# Mutating a minibinder against a Lactobacillus helveticus mucin-binding protein

The target was a mucin-binding protein from Lactobacillus helveticus, possibly a single domain of it. Its site comprised an exposed β-strand and the neighbouring surface, which a 66-residue minibinder met with a strand and a helix.

Target sequence: MKHGTVTYNPHDNPAKPGEPINPNDPNSPKVTDNDVDYSKSVKENIHYVGAGDQTPSDNVQNVTLTRSITVDRVTGNIISSTKWQPSQIDYK

Starting binder: SKQIVPPGEMTLEADDPDDEPLRETAKIQPDPGSRTAQQREIQRRLFRRLLRRLLRRLDRRRRRRR

Modelled complex:
Amino acid sequence: MKHGTVTYNPHDNPAKPGEPINPNDPNSPKVTDNDVDYSKSVKENIHYVGAGDQTPSDNVQNVTLTRSITVDRVTGNIISSTKWQPSQIDYK
Amino acid sequence: SKQIVPPGEMTLEADDPDDEPLRETAKIQPDPGSRTAQQREIQRRLFRRLLRRLLRRLDRRRRRRR
């Protein structure tokens, strides 16, 4: 009753910094950048050497990692987060 | 003078803007007849290892910040 929570993630509950955490209470704390640090894009570069003129060009791919972040609705403090895990890998 | 070219190599580098890049390297057999299949297999292996290292590094930082 005293402190509810909210869980943000890219799939089920994305959020925007600057909006109130509780949309029914505009005086509640606002979503911060740390509250939505639940997605990370990592660029992977595959570089080949050793075939002279037949060495393939670099292959660049993006890996998206995601997590969930749980926030105290009263204080706005982050209570916990899940482990990072892969959600999408694009090969080219 | 672009590079030295003894046995072939494949290097996978993950550029994480929040931390130092992670890198894995593997040697490629010089046999051109099976190179494409070998390259794809090595790429999958390096990708899995590098992904595991990245996830472990991120998990260690998450636990420390709690």
């Amino acid at each position: 009753m005293k402190h509810g929570t909210v869980t943000y993630n890219p799939h089920d509950n994305p959020a925007k910094p600057g909006e109130p955490i509780n949309p029914n209470d505009p005086n509640s704390p606002k979503v911060t950048d740390n509250d939505v640090d639940y997605s990370k894009s990592v660029k992977e570069n595959i570089h080949y050497v050793g075939a002279g003129d037949q060495t393939p060009s670099d292959n660049v791919q993006n890996v998206t990692l995601t997590r969930s972040i749980t926030v105290d609705r009263v204080t706005g403090n982050i209570i916990s987060s899940t482990k990072w895990q892969p959600s999408q890998i694009d090969y080219k | 003078s672009k590079q030295i070219v003894p046995p072939g190599e494949m290097t996978l580098e993950a550029d994480d803007p929040d931390d130092e890049p992670l890198r894995e390297t593997a040697k490629i057999q010089p046999d051109p007849g099976s190179r494409t299949a070998q390259q794809r297999e090595i790429q999958r292996r390096l990708f899995r290892r590098l992904l595991r290292r990245l996830l472990r590094r991120l998990d260690r930082r998450r636990r420390r910040r709690r």

Nothing was measured at the bench: structures and binding outcomes alike were computed. Target residues are labelled as such below; all others are the binder's.

## p.Glu9Leu + p.Asp15Leu + p.Leu54Pro

This mutant was predicted to be less able to bind. Glu9 and Asp15 had made backbone hydrogen bonds with target Val49 and Lys43, while Leu54 lay against target Val42 and Leu65. No reliable pose emerged, possibly because proline disrupted the helix. The starting binder remained the working design.

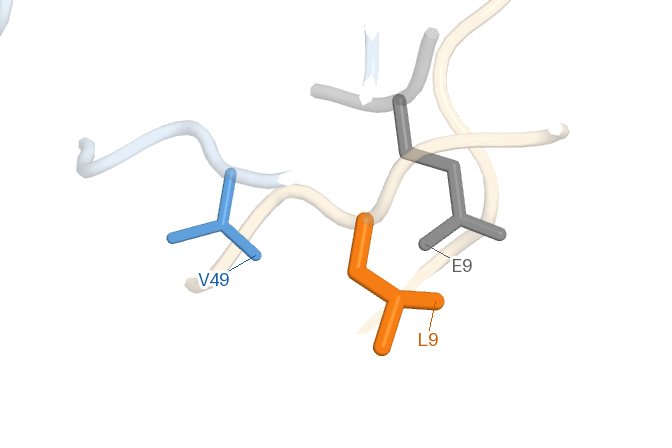
Position 9 in p.Glu9Leu beside target Val49, with the old side chain gray, the new one orange and the target blue. In every panel, a dashed line is a polar contact in that particular model; the text counts only contacts that most of the models share.

## p.Glu9Ile + p.Phe47Ala + p.Arg62Ala

Predicted affinity came out about level, so these mutations were dropped. Ile9 preserved the contacts with target Val49. Ala47 traded target Glu44, Val63 and Ile89 for target Tyr91, Ala62 let go of target Ser81, and the salt bridges to target Lys40 disappeared. Neither large side chain seemed essential.

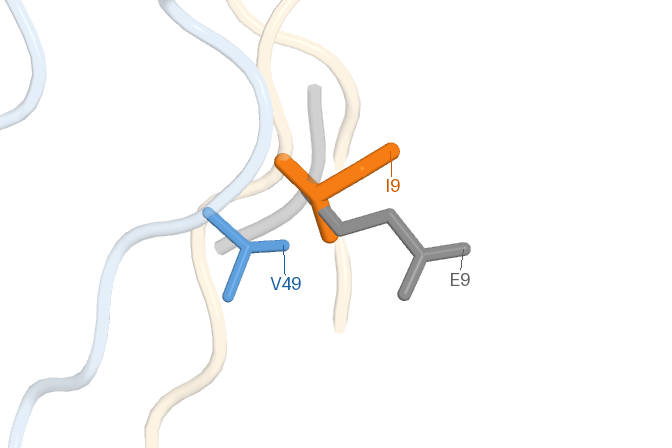
The p.Glu9Ile mutation beside target Val49.

## p.Val5His + p.Glu9Asp + p.Asp59Glu

These mutations likely made binding neither tighter nor looser, and were not kept. Asp9 lost the backbone pairing with target Val49, while His5 and Glu59 found no lasting partners. The contacts did not explain why this cost so little.

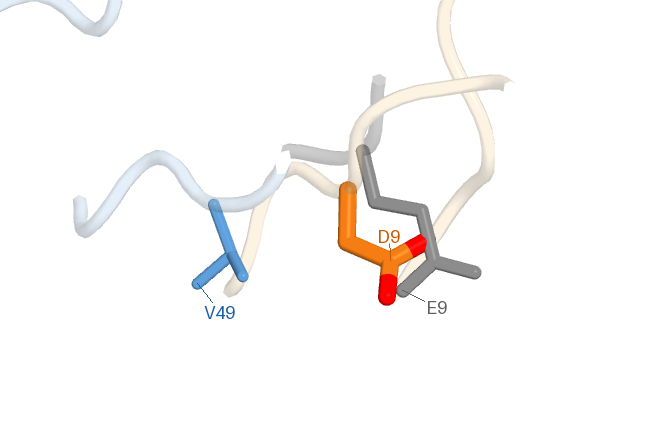
The p.Glu9Asp mutation with target Val49.

## p.Asp18Gly + p.Gln39Ile + p.Arg62Ala

The short version: likely worse binding, and a discarded mutant. Asp18 had formed a salt bridge with target Lys40, Gln39 had grazed target Tyr48 and Pro56, and Arg62 had bonded to target Ser81. No dependable complex was obtained. Since Ala62 had been tolerated earlier, suspicion fell on the other two.

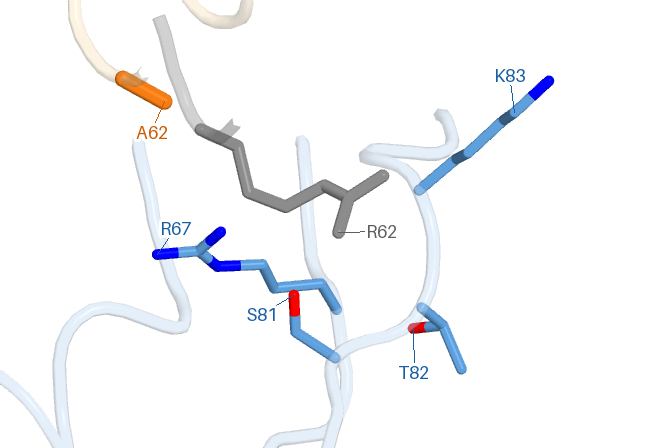
The p.Arg62Ala mutation near target Arg67, Ser81 and Lys83.

## p.Gln3Trp + p.Arg62Met

With this pair, modelled binding stayed about where it was, and the working design stood. Position 3 had no stable contact before or after. Met62 exchanged the hydrogen bond to target Ser81 for packing against target Arg67, again suggesting that bond was dispensable.

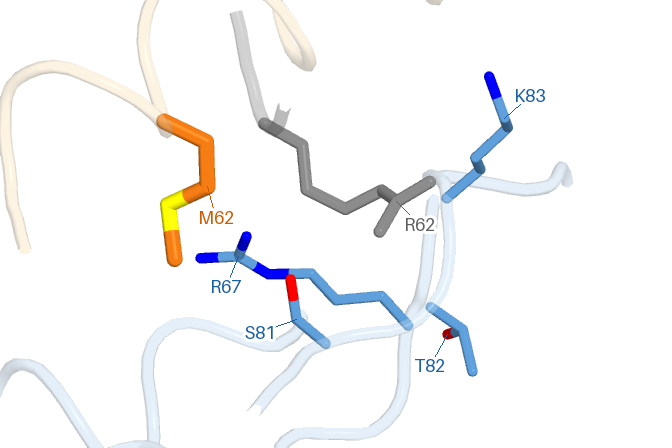
The p.Arg62Met mutation near target Arg67, Ser81 and Lys83.

## p.Glu13Phe + p.Asp18Glu + p.Leu51Asn

This form was computed to perform on a par with the working design and was set aside. Phe13 retained the backbone bond to target Asn45, which needs no particular side chain, and the still acidic Glu18 retained the bridge to target Lys40. Asn51 left target Pro86, but Leu55 picked it up, perhaps compensating.

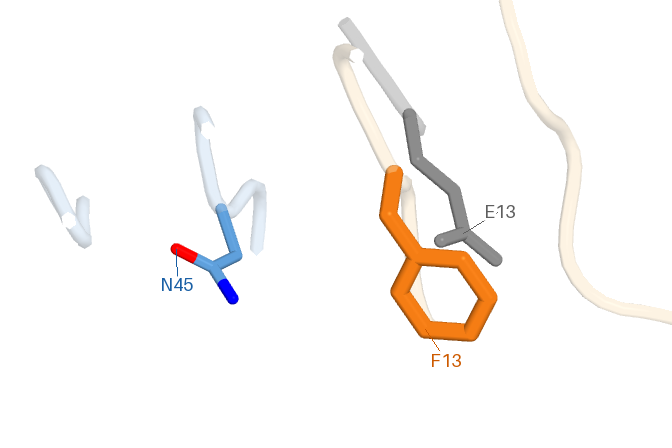
The p.Glu13Phe mutation opposite target Asn45.

## p.Glu9Asn + p.Phe47Lys + p.Leu58Gly

This mutant was expected to bind less well and was dropped. It could not be placed with confidence. Glu9 had paired with target Val49, Phe47 had covered target Val63 and Ile89, and Leu58 had rested against target Lys40 and Trp84. A new charge and a flexible glycine plausibly spoiled the helix's hydrophobic face.

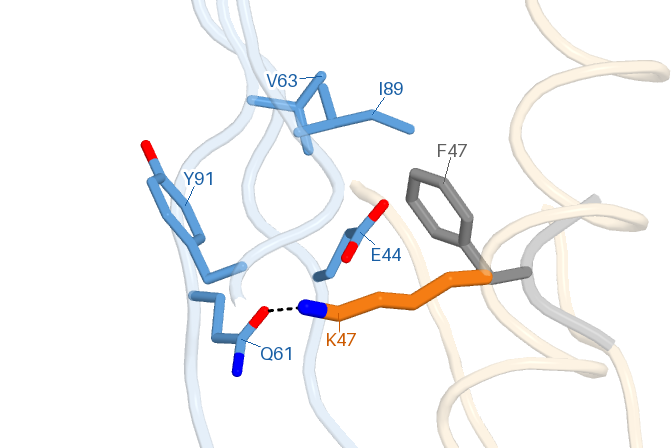
The p.Phe47Lys mutation among target Glu44, Val63, Ile89 and Tyr91.

## p.Phe47Asn + p.Leu51Glu

This pair gave a predicted affinity loss and was rejected. No trustworthy pose remained. Each position had tolerated a substitution in separate mutants, so making both polar, over target Val63, Ile89 and Pro86, may have removed too much hydrophobic packing.

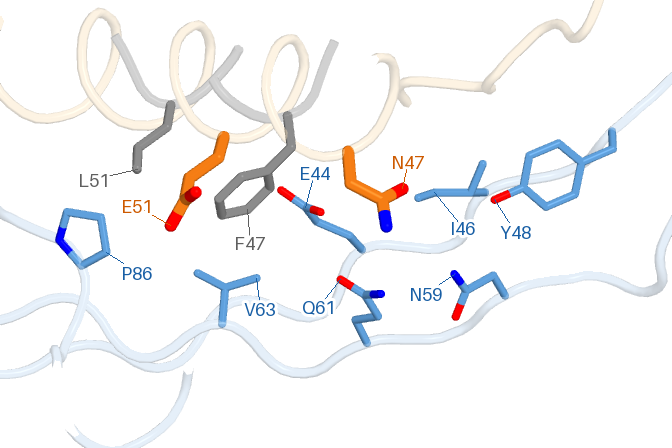
The p.Phe47Asn + p.Leu51Glu pair near target Glu44, Val63 and Pro86.

## p.Gln3Pro + p.Val5Thr

These mutations likely made a looser binder and were not kept. Gln3 had lacked a regular partner and Val5 had only brushed target Ala51, so the contacts explained neither the decline nor the mutant's uncertain placement.

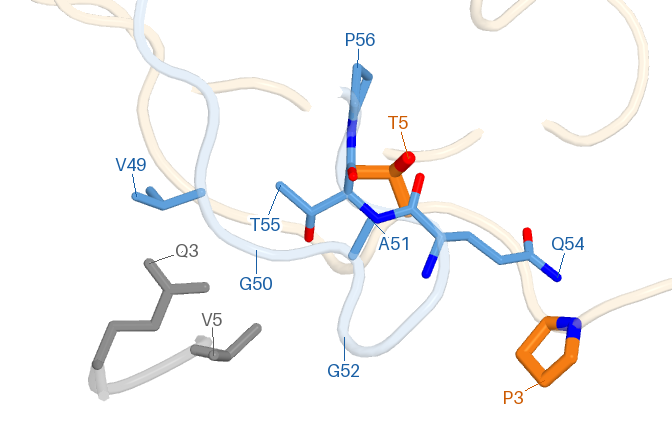
The p.Gln3Pro + p.Val5Thr mutant laid onto the earlier pose, near target Val49, Ala51 and Pro56.

## p.Ala14Val + p.Pro30Leu + p.Asp59Glu

In short: likely far better binding, and a new working design. Val14 packed against target Val42, which alanine had hardly reached. Leu30, on the second strand, met target Tyr48, Ala51 and Pro56, where proline had made no lasting contact. Glu59 moved from target Lys83 to hydrogen-bond with the backbone of target Trp84. Added hydrophobic contact plausibly helped, though no mutation was tested alone.

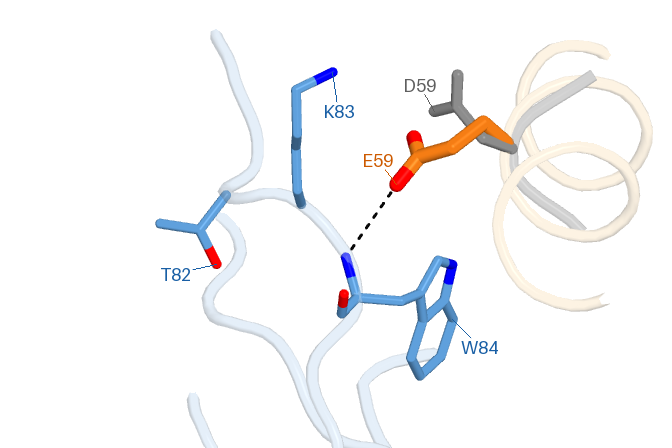
The p.Asp59Glu mutation near target Lys83 and Trp84, with the old binder laid onto the new pose.

## p.Glu13Met + p.Asp18Met + p.Arg65Ser

Here predicted binding got worse, and the working design stayed. Met13 still paired with target Asn45, while Ser65 lost a faint contact with target Asn34. The binder shifted, and positions 16 and 18 both lost their salt bridges to target Lys40. That may have contributed, although an earlier mutant had tolerated the same loss.

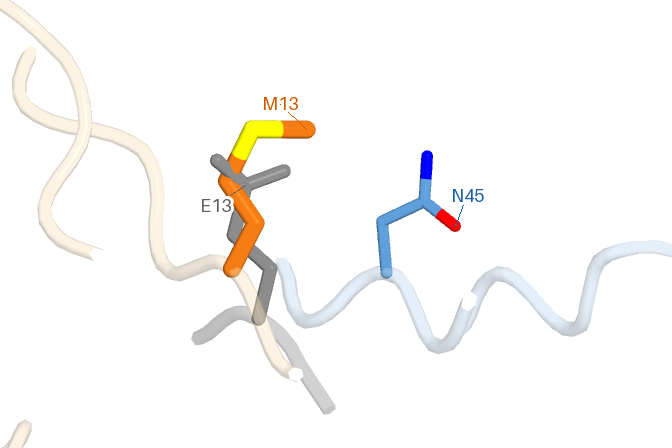
The p.Glu13Met mutation opposite target Asn45.

## p.Pro7Thr + p.Glu9Ile + p.Gln43Glu

This form was predicted to outperform the working design and replaced it. The strand pairing slid by two residues: Thr7 now bonded with target Val49, Ile9 with target His47, and Thr11 with target Asn45. Threonine supplies the backbone NH that proline lacks, which may have enabled this register; Ile9 had not produced it earlier. Glu43 kept its packing and added a hydrogen bond to target Tyr48.

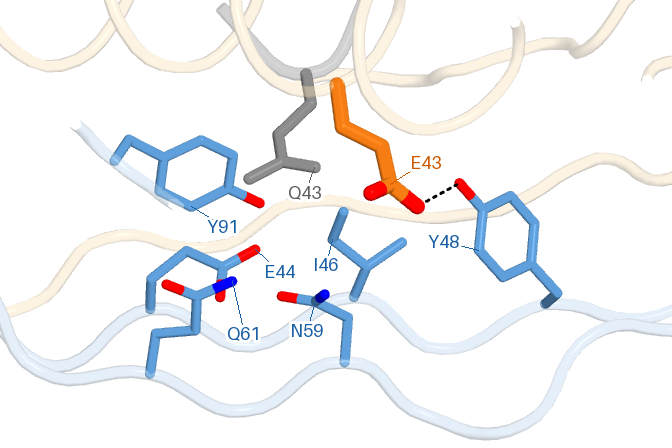
The p.Gln43Glu mutation among target Ile46, Tyr48 and Tyr91.

## p.Leu12Trp + p.Leu30Val

This pair was predicted to leave the binder far less able to bind, and was discarded. Trp12 touched target Val42 and Glu44 as leucine had, but perhaps fitted poorly. The shorter Val30 gave up target Tyr48 for target Pro56, which Pro6 released. Either mutation could have been responsible.

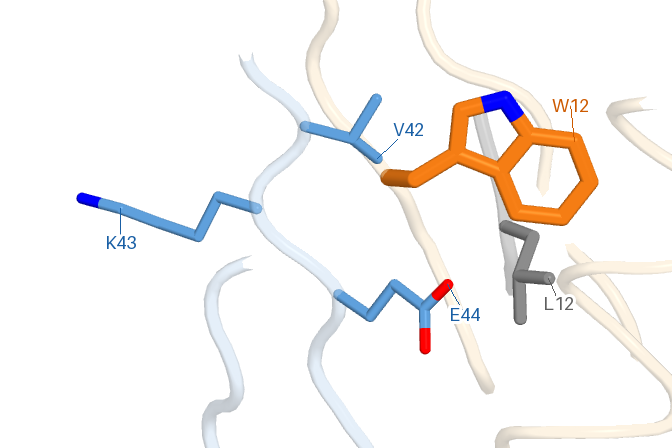
The p.Leu12Trp mutation beside target Val42, Lys43 and Glu44.

## p.Val5His + p.Glu13Asp + p.Glu59Gln

This mutant showed a large predicted affinity loss and was dropped. His5 lost only glancing contacts, and Gln59 stayed against target Lys83. Asp13, however, paired with target Asn45 instead of target Lys43 as the strand slipped into its old register. Aspartate's low strand propensity was one possible cause.

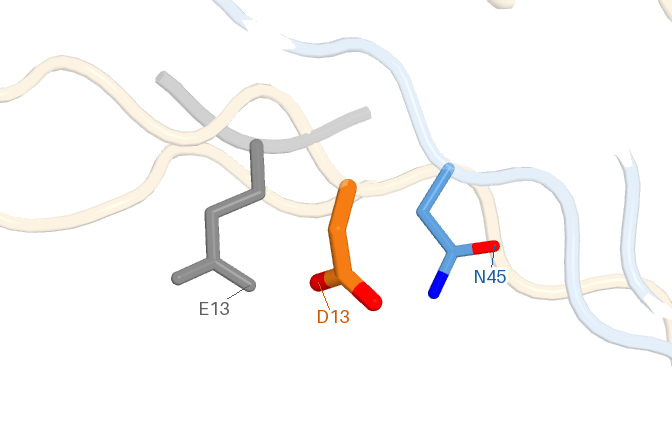
The p.Glu13Asp mutation by target Asn45, with the old binder laid onto the new pose.

## p.Pro6Tyr + p.Phe47Ala

These mutations likely made a tighter binder, and both entered the working design. Tyr6 kept proline's contacts with target Ala51 and Pro56, and the larger residue also reached target Tyr48 and Gly50. Ala47 gave up most of its packing, but Arg44 and Arg48 engaged target Asp90, perhaps because removing the ring let the helix settle differently.

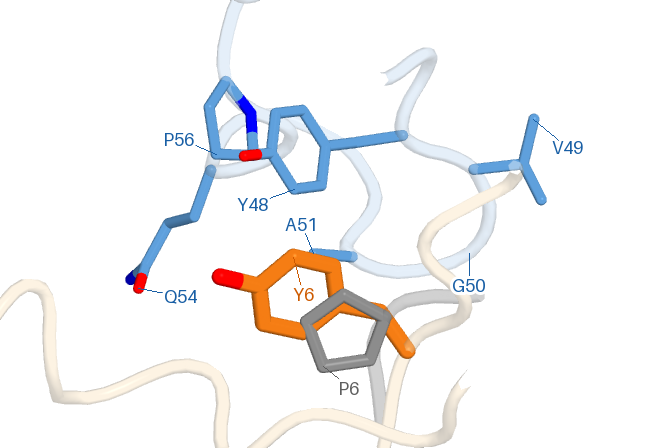
The p.Pro6Tyr mutation among target Tyr48, Gly50, Ala51 and Pro56.

## p.Tyr6Phe + p.Thr11Val + p.Asp15Glu

Briefly: likely worse binding, so nothing was carried forward. Phe6 left tyrosine's site for target Gln54. The old register returned, with Val11 switching from target Asn45 to target His47, and Glu15 from target Lys40 to target Lys43. Even conservative changes could apparently tip the alignment.

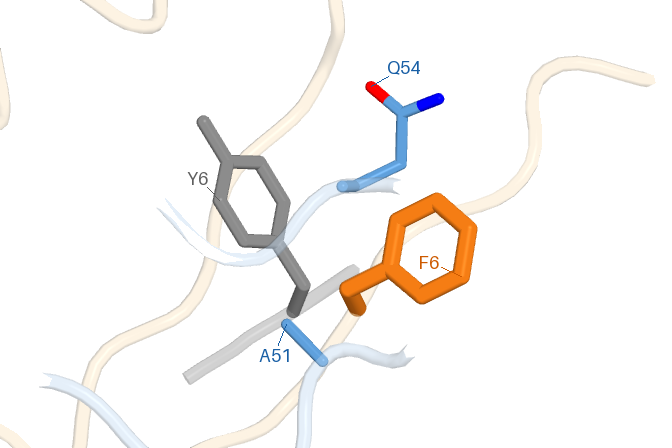
The p.Tyr6Phe mutation near target Ala51 and Gln54, with the old binder laid onto the new pose.

## What this target wants from a binder

The best design, predicted to bind far better than the start, carried p.Pro6Tyr + p.Pro7Thr + p.Glu9Ile + p.Ala14Val + p.Pro30Leu + p.Gln43Glu + p.Phe47Ala + p.Asp59Glu.

Final binder: SKQIVYTGIMTLEVDDPDDEPLRETAKIQLDPGSRTAQQREIERRLARRLLRRLLRRLERRRRRRR

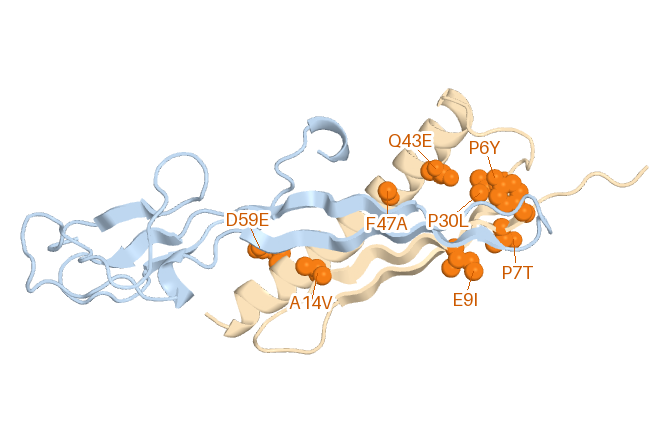
The final complex, with the target pale blue, the binder pale orange and the mutated side chains as orange spheres.

The predictions favored a strand whose positions 7, 9, 11 and 13 paired through the backbone with target Val49, His47, Asn45 and Lys43. Around target Tyr48, they favored tyrosine at 6, leucine at 30 and a hydrogen-bond acceptor at 43. Moderately sized aliphatic residues at 12 and 14 covered target Val42, while leucines at 51, 55 and 58 covered the patch around target Leu65, Trp84 and Pro86. Position 47 could be small, and 62 tolerated change.

The predictions disfavored proline or glycine on the helix's binding face, polar residues at both 47 and 51, a bulky 12 combined with a shorter 30, and changes that restored the old strand register. Because mutations always came in groups, each single-position preference remained an inference.